User: How can an antibody grip a bacterial acyl-CoA thioesterase at a site where greasy side chains lie among charges and exposed backbone?

The target is: METQPVRVDDIDDLGHVNTVVYLRWVQDVAAAHWESATSPAERADIGWVVLRQEIDYKHPARPGDDVIGRTWVGRPSAATFERHTEILRARDQRVLARARSLWCPVHPGTGRLRRIDSTLHDRFYAH

The starting Fv is: VH: QVQLVQSGAEVKKPGASVKVSCKAFGYTFTNYIMHWVRQAPGQGLEWVGWIDPYNGLINYAQKFQGRVTMTRDTSISTAYMELSRLRSDDTAVYYCARALLGLFTPAIWGQGTMVTVSS VL: DIQMTQSPSSVSASVGDRVTIACRASESVSIMVNWYQQRPGKAPQLLIYAASNLASGVPSRFSGSGSGTDFTLTINSLQPEDFATYYCQQDYISPFTFGGGTKLEIK

Modelled complex:
């Protein structure tokens, strides 16, 4: 899991973390989760394209807040891979934002769709 | 294979401190939350807190706030829990437990460390 | 703090029986409930995470269900090795509280 300190240049006119920053956090958590579950060879062989991001903003993040992500994936459906992500305030685990993302695996060299192996989900949760 | 190996049993007097270690093997130590959970003899499980070994971020159960300190040494893949101002009701087996990737679910457990507090 | 109330506190059953253990959260925990098996003198072992997902290496006779406040663990066709204590735990919001346990005993 990743954490990011809130930076001054990420603050909107209301003194809150800009909503675009939340989307950046969601993407960072997804990337870290994928990288932690895979080898360099696998990462070189699979690219990911986001098809849809849905995000609910529950509570504002403020300067000085440490955040941590919680993320999990569902089983693939056809050519898509659903991810759920929650961005949490670290000190009390309050949900700041909740996201649902649809990803599509592609061949990095061609951009063509790849098959999603049913074992991909299990990759993340093997001991 | 993934494994957590904890330090040996401790006997302490009330008022003392104890520091339990948990050494991780077989995985990238900094990629997973580490929990501490205790179990008094004949009792259920009680969550103490977690540490993120990547950056040292912590979250403690309120009842332990002020008495517990969780740290880690990433160079030796080891997490630590220190409990101070011990009292007899701190007698328990203390477990470290590694979370699932991306979740907080305690999944891989150490063998446990018995801490006995007696006068 | 979210209280996890587990019932029954104990159950006697025979090999081959179906057993259901309930866990109720004092407020919604979404699907963030885990189930553990603990044998005497041993560390807990994860059975189910996120309400219904079977942990790696766990036999398919174990299943979990629920969301919100009401959760169940079901064991189909009990085996001799299933006689142990079972705990639920929420990991939605800290402190990550456990249920009081259910001791499953051979009849």
């Amino acid at each position: 899991m990743e954490t990011q300190p809130v930076r001054v240049d990420d603050i909107d006119d209301l003194g809150h973390v800009n909503t675009v920053v939340y989307l950046r956090w969601v993407q960072d958590v997804a990337a870290a989760h994928w990288e932690s579950a895979t080898s360099p060879a696998e990462r070189a062989d699979i690219g990911w394209v986001v098809l849809r991001q849905e995000i609910d903003y529950k509570h504002p993040a403020r300067p000085g807040d440490d955040v941590i992500g919680r993320t999990w994936v569902g089983r693939p459906s056809a050519a898509t891979f659903e991810r759920h992500t929650e961005i949490l305030r670290a000190r009390d685990q309050r949900v700041l934002a909740r996201a649902r993302s649809l990803w599509c695996p592609v061949h990095p060299g061609t951009g063509r769709l790849r098959r999603i192996d049913s074992t991909l989900h299990d990759r993340f949760y093997a001991h | 294979q993934v494994q957590l190996v904890q330090s040996g049993a401790e006997v302490k007097k009330p008022g003392a401190s104890v520091k339990v270690s948990c050494k991780a093997f077989g995985y990238t130590f900094t990629n997973y939350i580490m929990h501490w959970v205790r179990q008094a003899p004949g009792q259920g499980l009680e969550w103490v807190g977690w540490i993120d070994p990547y950056n040292g971020l912590i979250n403690y159960a309120q009842k332990f706030q002020g008495r517990v300190t969780m740290t880690r040494d990433t160079s030796i893949s080891t997490a630590y829990m220190e409990l101070s101002r011990l009292r007899s009701d701190d007698t328990a087996v203390y477990y470290c437990a590694r979370a699932l990737l991306g979740l907080f679910t305690p999944a891989i457990w150490g063998q446990g460390t018995m801490v006995t507090v007696s006068s | 703090d979210i209280q996890m109330t587990q019932s029954p506190s104990s159950v006697s059953a025979s090999v081959g029986d179906r057993v259901t253990i309930a866990c109720r959260a004092s407020e919604s925990v979404s699907i963030m409930v885990n189930w553990y098996q603990q044998r005497p003198g041993k560390a807990p072992q994860l059975l189910i995470y996120a309400a219904s997902n079977l942990a790696s290496g766990v036999p398919s006779r174990f299943s979990g269900s629920g969301s919100g406040t009401d959760f169940t663990l079901t064991i189909n066709s009990l085996q001799p090795e299933d006689f142990a204590t079972y705990y639920c735990q929420q990991d939605y919001i800290s402190p990550f509280t456990f249920g009081g346990g259910t001791k499953l005993e051979i009849k």

Expert: It has to cover the nonpolar surface while giving polar groups partners in place of water. All structures and outcomes here are computed predictions, untested by experiment. HC and LC mark the antibody's heavy and light chains, each numbered sequentially.

User: HC D52 grazes target M1, T3 and I68, and LC M32 rests on target R70 and W72. Is HC D52T with LC M32F a help, a hindrance or neither?

Expert: A predicted help, so both swaps carry forward. LC F32 covers the same pair, and HC N59 and HC R98 gain hydrogen bonds to the target backbone. A flat ring plausibly suits arginine and tryptophan, though either swap could be responsible.

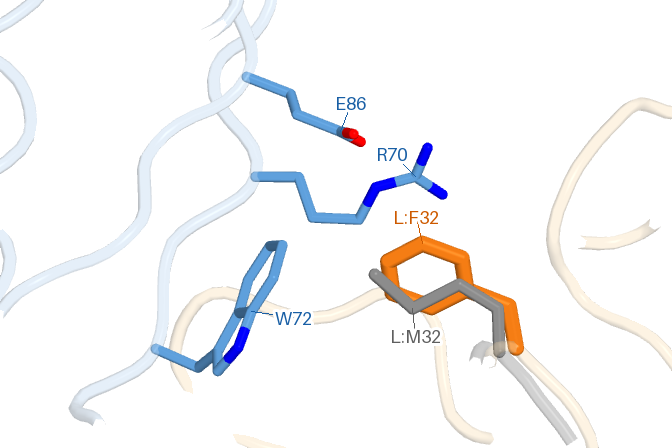
LC M32F beside target R70, W72 and E86, with the old side chain gray, the new orange and the target blue. Only one of the repeated predictions is pictured each time, with dashes for its possible hydrogen bonds; the description keeps to bonds found in a majority of the models.

User: HC L100 brushes target H127, while LC F32 covers target R70 and W72. Is HC L100A with LC F32R beneficial, detrimental or neutral?

Expert: Strongly detrimental in the prediction, with no reliable docking. Arginine may be repelled by target R70, but its effect isn't isolated.

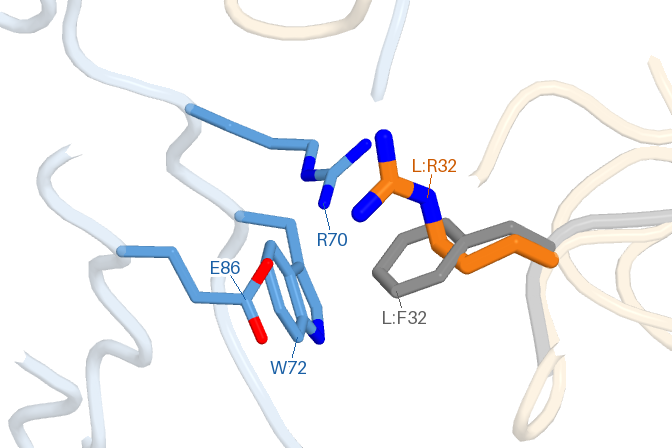
LC F32R overlaid on the earlier pose, near target R70, W72 and E86.

User: HC L57 lies against target T3, D66 and A90. Is HC L57I, with LC F32K replacing that same ring, predicted to bind better?

Expert: No, predicted far worse, and its placement is uncertain. Another positive charge beside target R70 is the likelier cause.

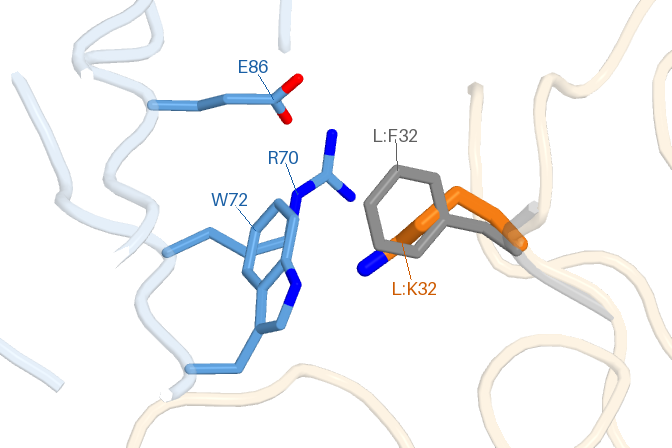
LC F32K overlaid on the earlier pose, near target R70, W72 and E86.

User: What is your verdict on reverting with HC T52D and LC F32M, plus LC I31S? HC T52 skims target T3 and I68, and LC I31 skims target W72.

Expert: A large predicted hindrance, without a dependable pose. Undoing the earlier gain probably costs, and serine may further uncover target W72.

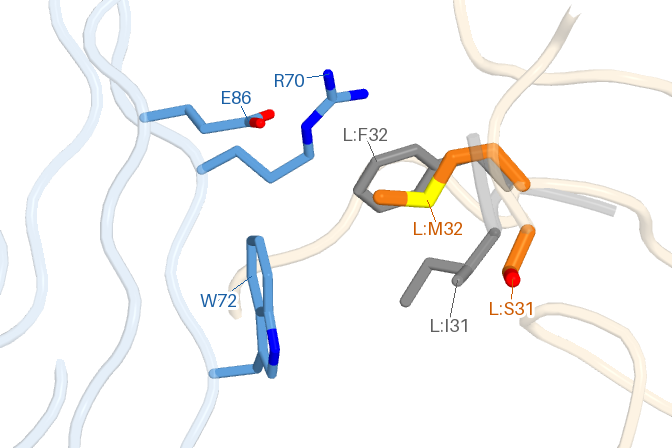
LC F32M and LC I31S beside target R70, W72 and E86.

User: HC N31 hydrogen-bonds to target S36, and HC L103 presses on target R70 and W72. Which label fits HC N31E with HC L103Q?

Expert: Detrimental, by a wide computed margin, with no trustworthy complex. Polar glutamine may spoil leucine's packing, or the new charge may be at fault.

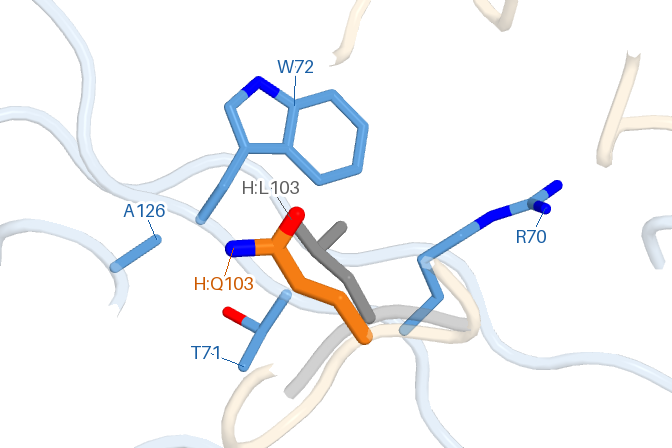
HC L103Q overlaid on the earlier pose, near target R70, T71, W72 and A126.

User: HC R98 hydrogen-bonds to target H127's backbone, and LC Y92's backbone to target R70. Does HC R98Y with LC Y92N improve predicted binding?

Expert: No, it is predicted comparable, so neither is kept. HC Y98 has no lasting contact, and LC N92 only brushes target R70 and Q93, suggesting those bonds are dispensable.

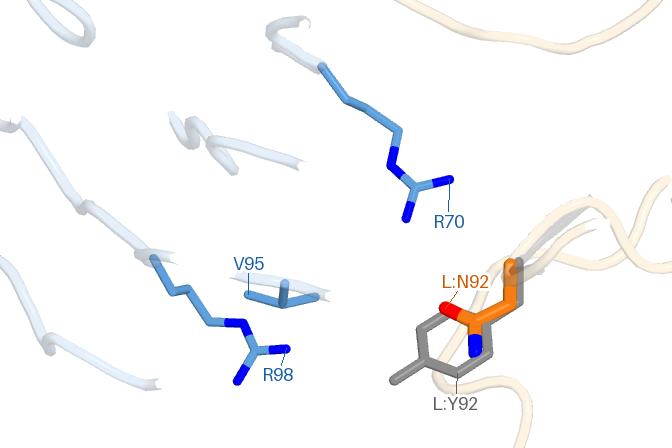
LC Y92N beside target R70, V95 and R98.

User: Do HC W50T, HC Y54M and LC F32W help or hinder? The old residues respectively hydrogen-bond to target Q93, graze target T3, and cover target R70 and W72.

Expert: They are predicted to hinder greatly, leaving the docking unresolved. Tryptophan may be too bulky here, or losing the HC W50 ring may leave a gap.

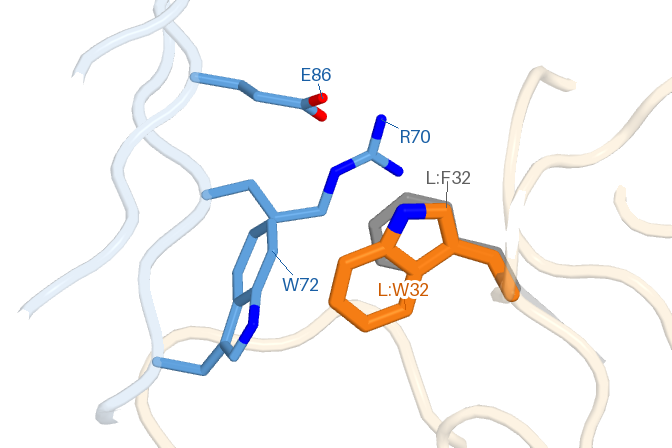
LC F32W overlaid on the earlier pose, near target R70, W72 and E86.

User: How would you label HC Y54L, HC N55Y and HC L101H? HC Y54 grazes target T3, HC N55 hydrogen-bonds to it, and HC L101 nestles against the target helix at H33, S36 and A37.

Expert: Severely detrimental as modelled, with no convincing pose. Histidine may fit the helix poorly, and tyrosine may forfeit asparagine's bond.

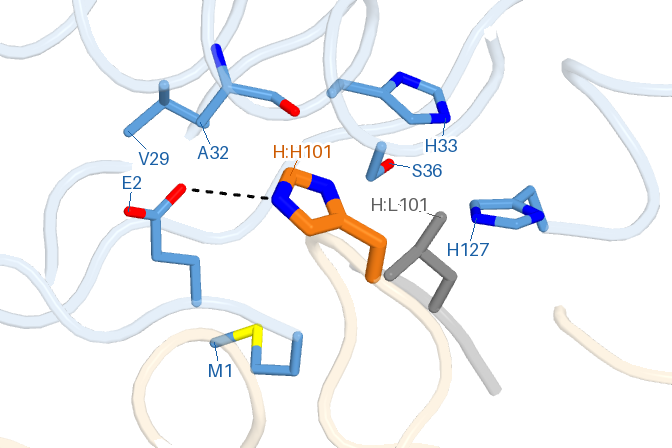
HC L101H among target residues including H33, S36 and H127.

User: HC R98S and HC L101I alter the bond to target H127 and that same helix contact. Is this variant predicted better?

Expert: No, predicted much worse, with no settled placement. Since an earlier variant tolerates losing HC R98, isoleucine's branching near the backbone is the likelier problem.

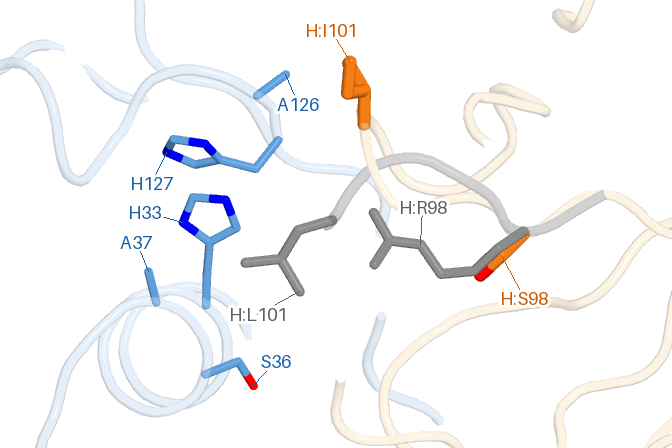
HC L101I and HC R98S overlaid on the earlier pose, near target H33, S36, A37 and H127.

User: What is your verdict on HC N31H, HC Y54K and LC S30E? HC N31 bonds to target S36, HC Y54 skims target T3, and LC S30 has no steady partner.

Expert: A predicted help, and all three join the best design so far. HC H31 keeps the bond to target S36, packs against it, and pairs backbones with target M1. HC K54 only brushes target E2. LC E30 forms a salt bridge with target R98, despite nearby target E86. The added contacts plausibly outweigh that repulsion, though no single swap can take the credit.

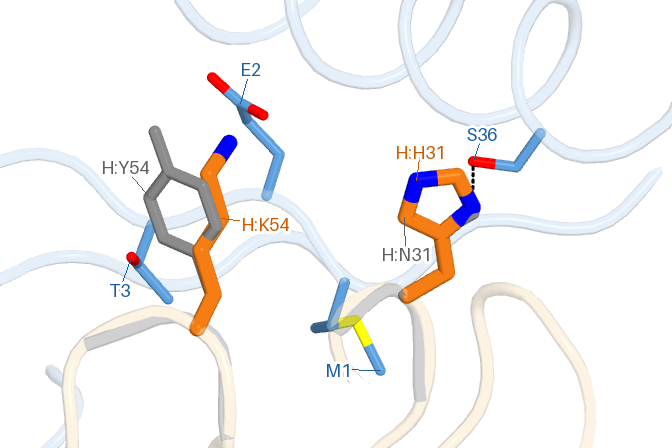
HC N31H and HC Y54K beside target M1, E2, T3 and S36.

User: HC I33 rests on target M1, HC L100 now rests on target H127, and LC Y92's backbone bonds to target R70. Which label suits HC I33F, HC L100S and LC Y92D?

Expert: Detrimental, by prediction. LC D92 forms a salt bridge with target R70, and HC F33 also reaches target I68. However, HC S100 scarcely meets target H127, and HC H31 loses its packing and backbone bond. An exposed charge pair may not repay those losses.

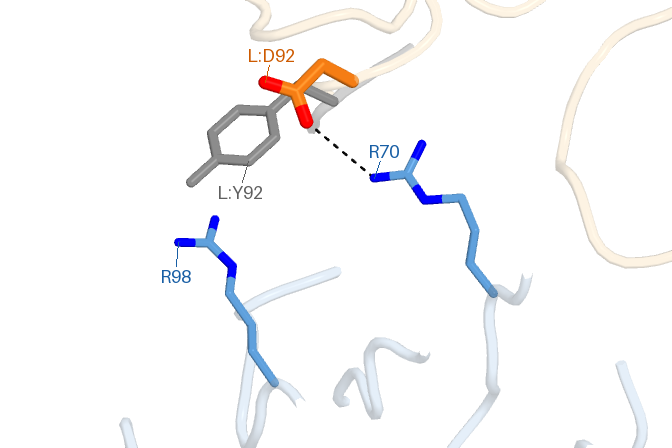
LC Y92D beside target R70 and R98.

User: LC S94 grazes target Q93. Is LC S94Q, with LC Y92F at that same target R70 contact, predicted to bind better?

Expert: No, predicted about equal, and neither carries forward. LC Q94 and the LC F92 backbone both hydrogen-bond to target Q93, but the bond to target R70 and HC W50's packing on target Q93 disappear. The changes seem to cancel.

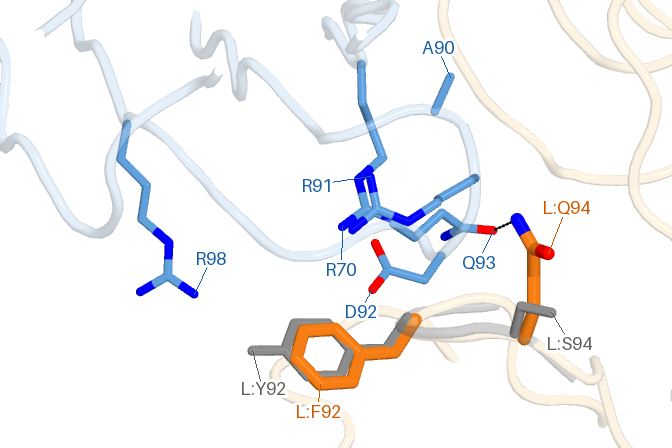
LC Y92F and LC S94Q near target R70, D92 and Q93.

User: LC F32 now touches target R70, W72 and E86. Does LC F32D help or hinder alongside the same LC S94Q?

Expert: It is a major predicted hindrance, with no credible docking. LC S94Q is tolerated in the previous variant, which points to aspartate: it removes the ring and puts negative charge beside target E86.

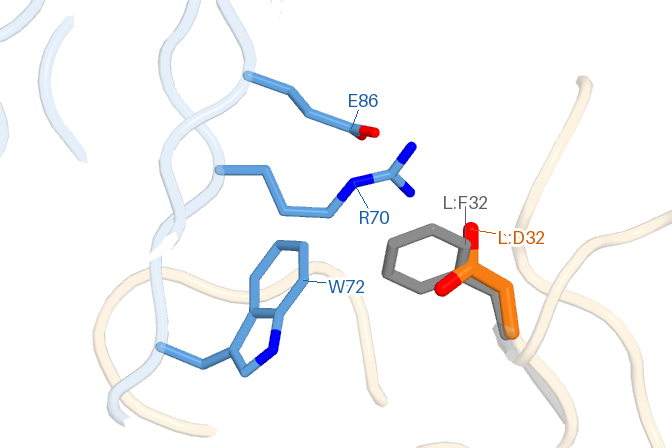
LC F32D overlaid on the earlier pose, near target R70, W72 and E86.

User: How do you label HC L100N, HC L101T and LC Y92D, where the old residues meet target H127, the target helix and target R70, respectively?

Expert: Detrimental, as computed. HC N100 only skims target H127. HC T101 bonds to that residue's backbone but keeps only target H33 on the helix. LC D92 again bridges to target R70, though close to target E86. Trading leucine packing for polar contacts appears unfavorable.

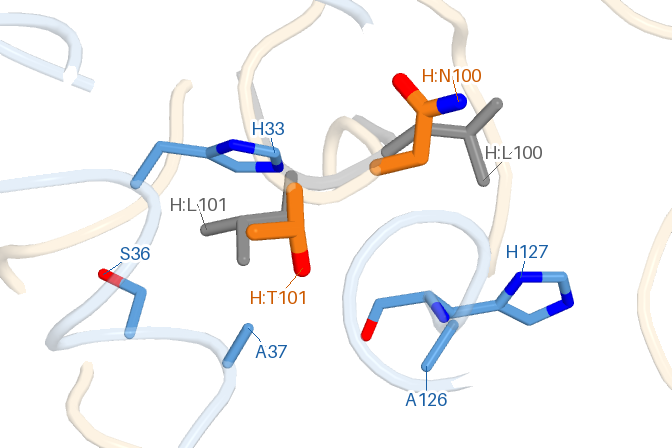
HC L101T and HC L100N beside target H33, S36, A37 and H127.

User: HC L57 lies on target T3 and D66, and LC F96 on target Q93. Is HC L57I with LC F96L predicted to be the better binder?

Expert: Yes, predicted better, and both are kept. HC I57 holds the same partners. LC L96 hardly reaches target Q93, but LC D91's backbone now bonds to it, and LC S94 pairs backbones with target D92. The smaller leucine may let its loop settle closer, though the swaps aren't separated. HC L57I's presence here also implicates LC F32K in their earlier joint loss.

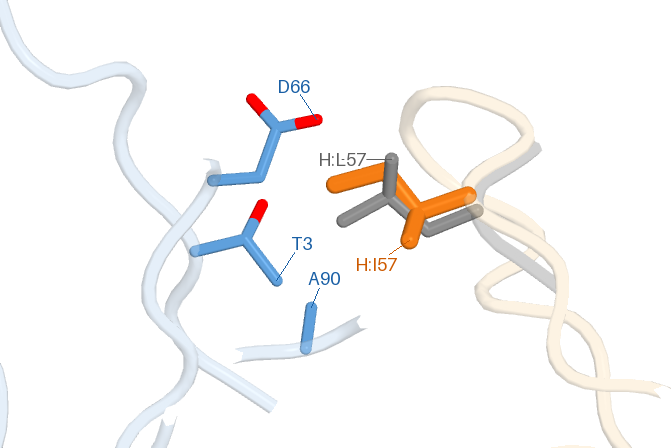
HC L57I beside target T3, D66 and A90.

User: Which design is best overall?

Expert: That one, predicted to bind far better than the start. It carries HC N31H, D52T, Y54K and L57I, with LC S30E, M32F and F96L.

Its sequence is: VH: QVQLVQSGAEVKKPGASVKVSCKAFGYTFTHYIMHWVRQAPGQGLEWVGWITPKNGIINYAQKFQGRVTMTRDTSISTAYMELSRLRSDDTAVYYCARALLGLFTPAIWGQGTMVTVSS VL: DIQMTQSPSSVSASVGDRVTIACRASESVEIFVNWYQQRPGKAPQLLIYAASNLASGVPSRFSGSGSGTDFTLTINSLQPEDFATYYCQQDYISPLTFGGGTKLEIK

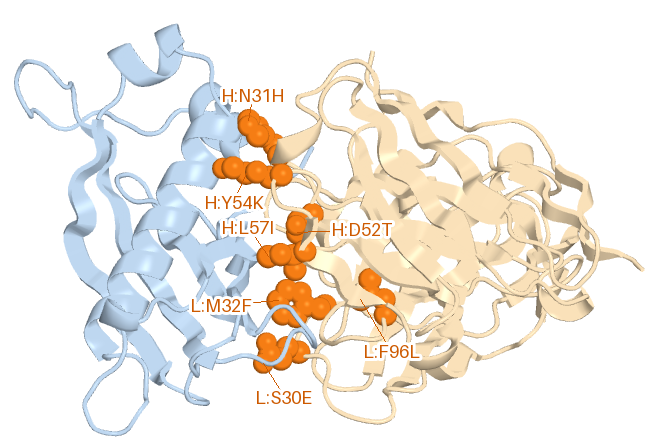
The final complex, with the target pale blue, the binder pale orange and side chains differing from the start as orange spheres.

User: What does this target want from a binder?

Expert: The predictions favor a nonpolar core: phenylalanine at LC 32 and leucine at HC 103 over target R70 and W72, leucine at HC 101 against the helix, and leucine at HC 100 on the target's tail. HC F104 also packs broadly, though it is never varied.

Around that core, they favor histidine at HC 31 by target S36, glutamate at LC 30 facing target R98, and hydrogen bonds from HC W50, N55 and N59. Leucine at LC 96 accompanies added backbone bonds to the target loop at D92 and Q93. HC 98 and LC 92 seem more forgiving.

They disfavor charge or extra bulk at LC 32, polar or differently branched replacements for the core leucines, and salt bridges gained at the expense of packing. Because the swaps come in groups, each preference remains an inference.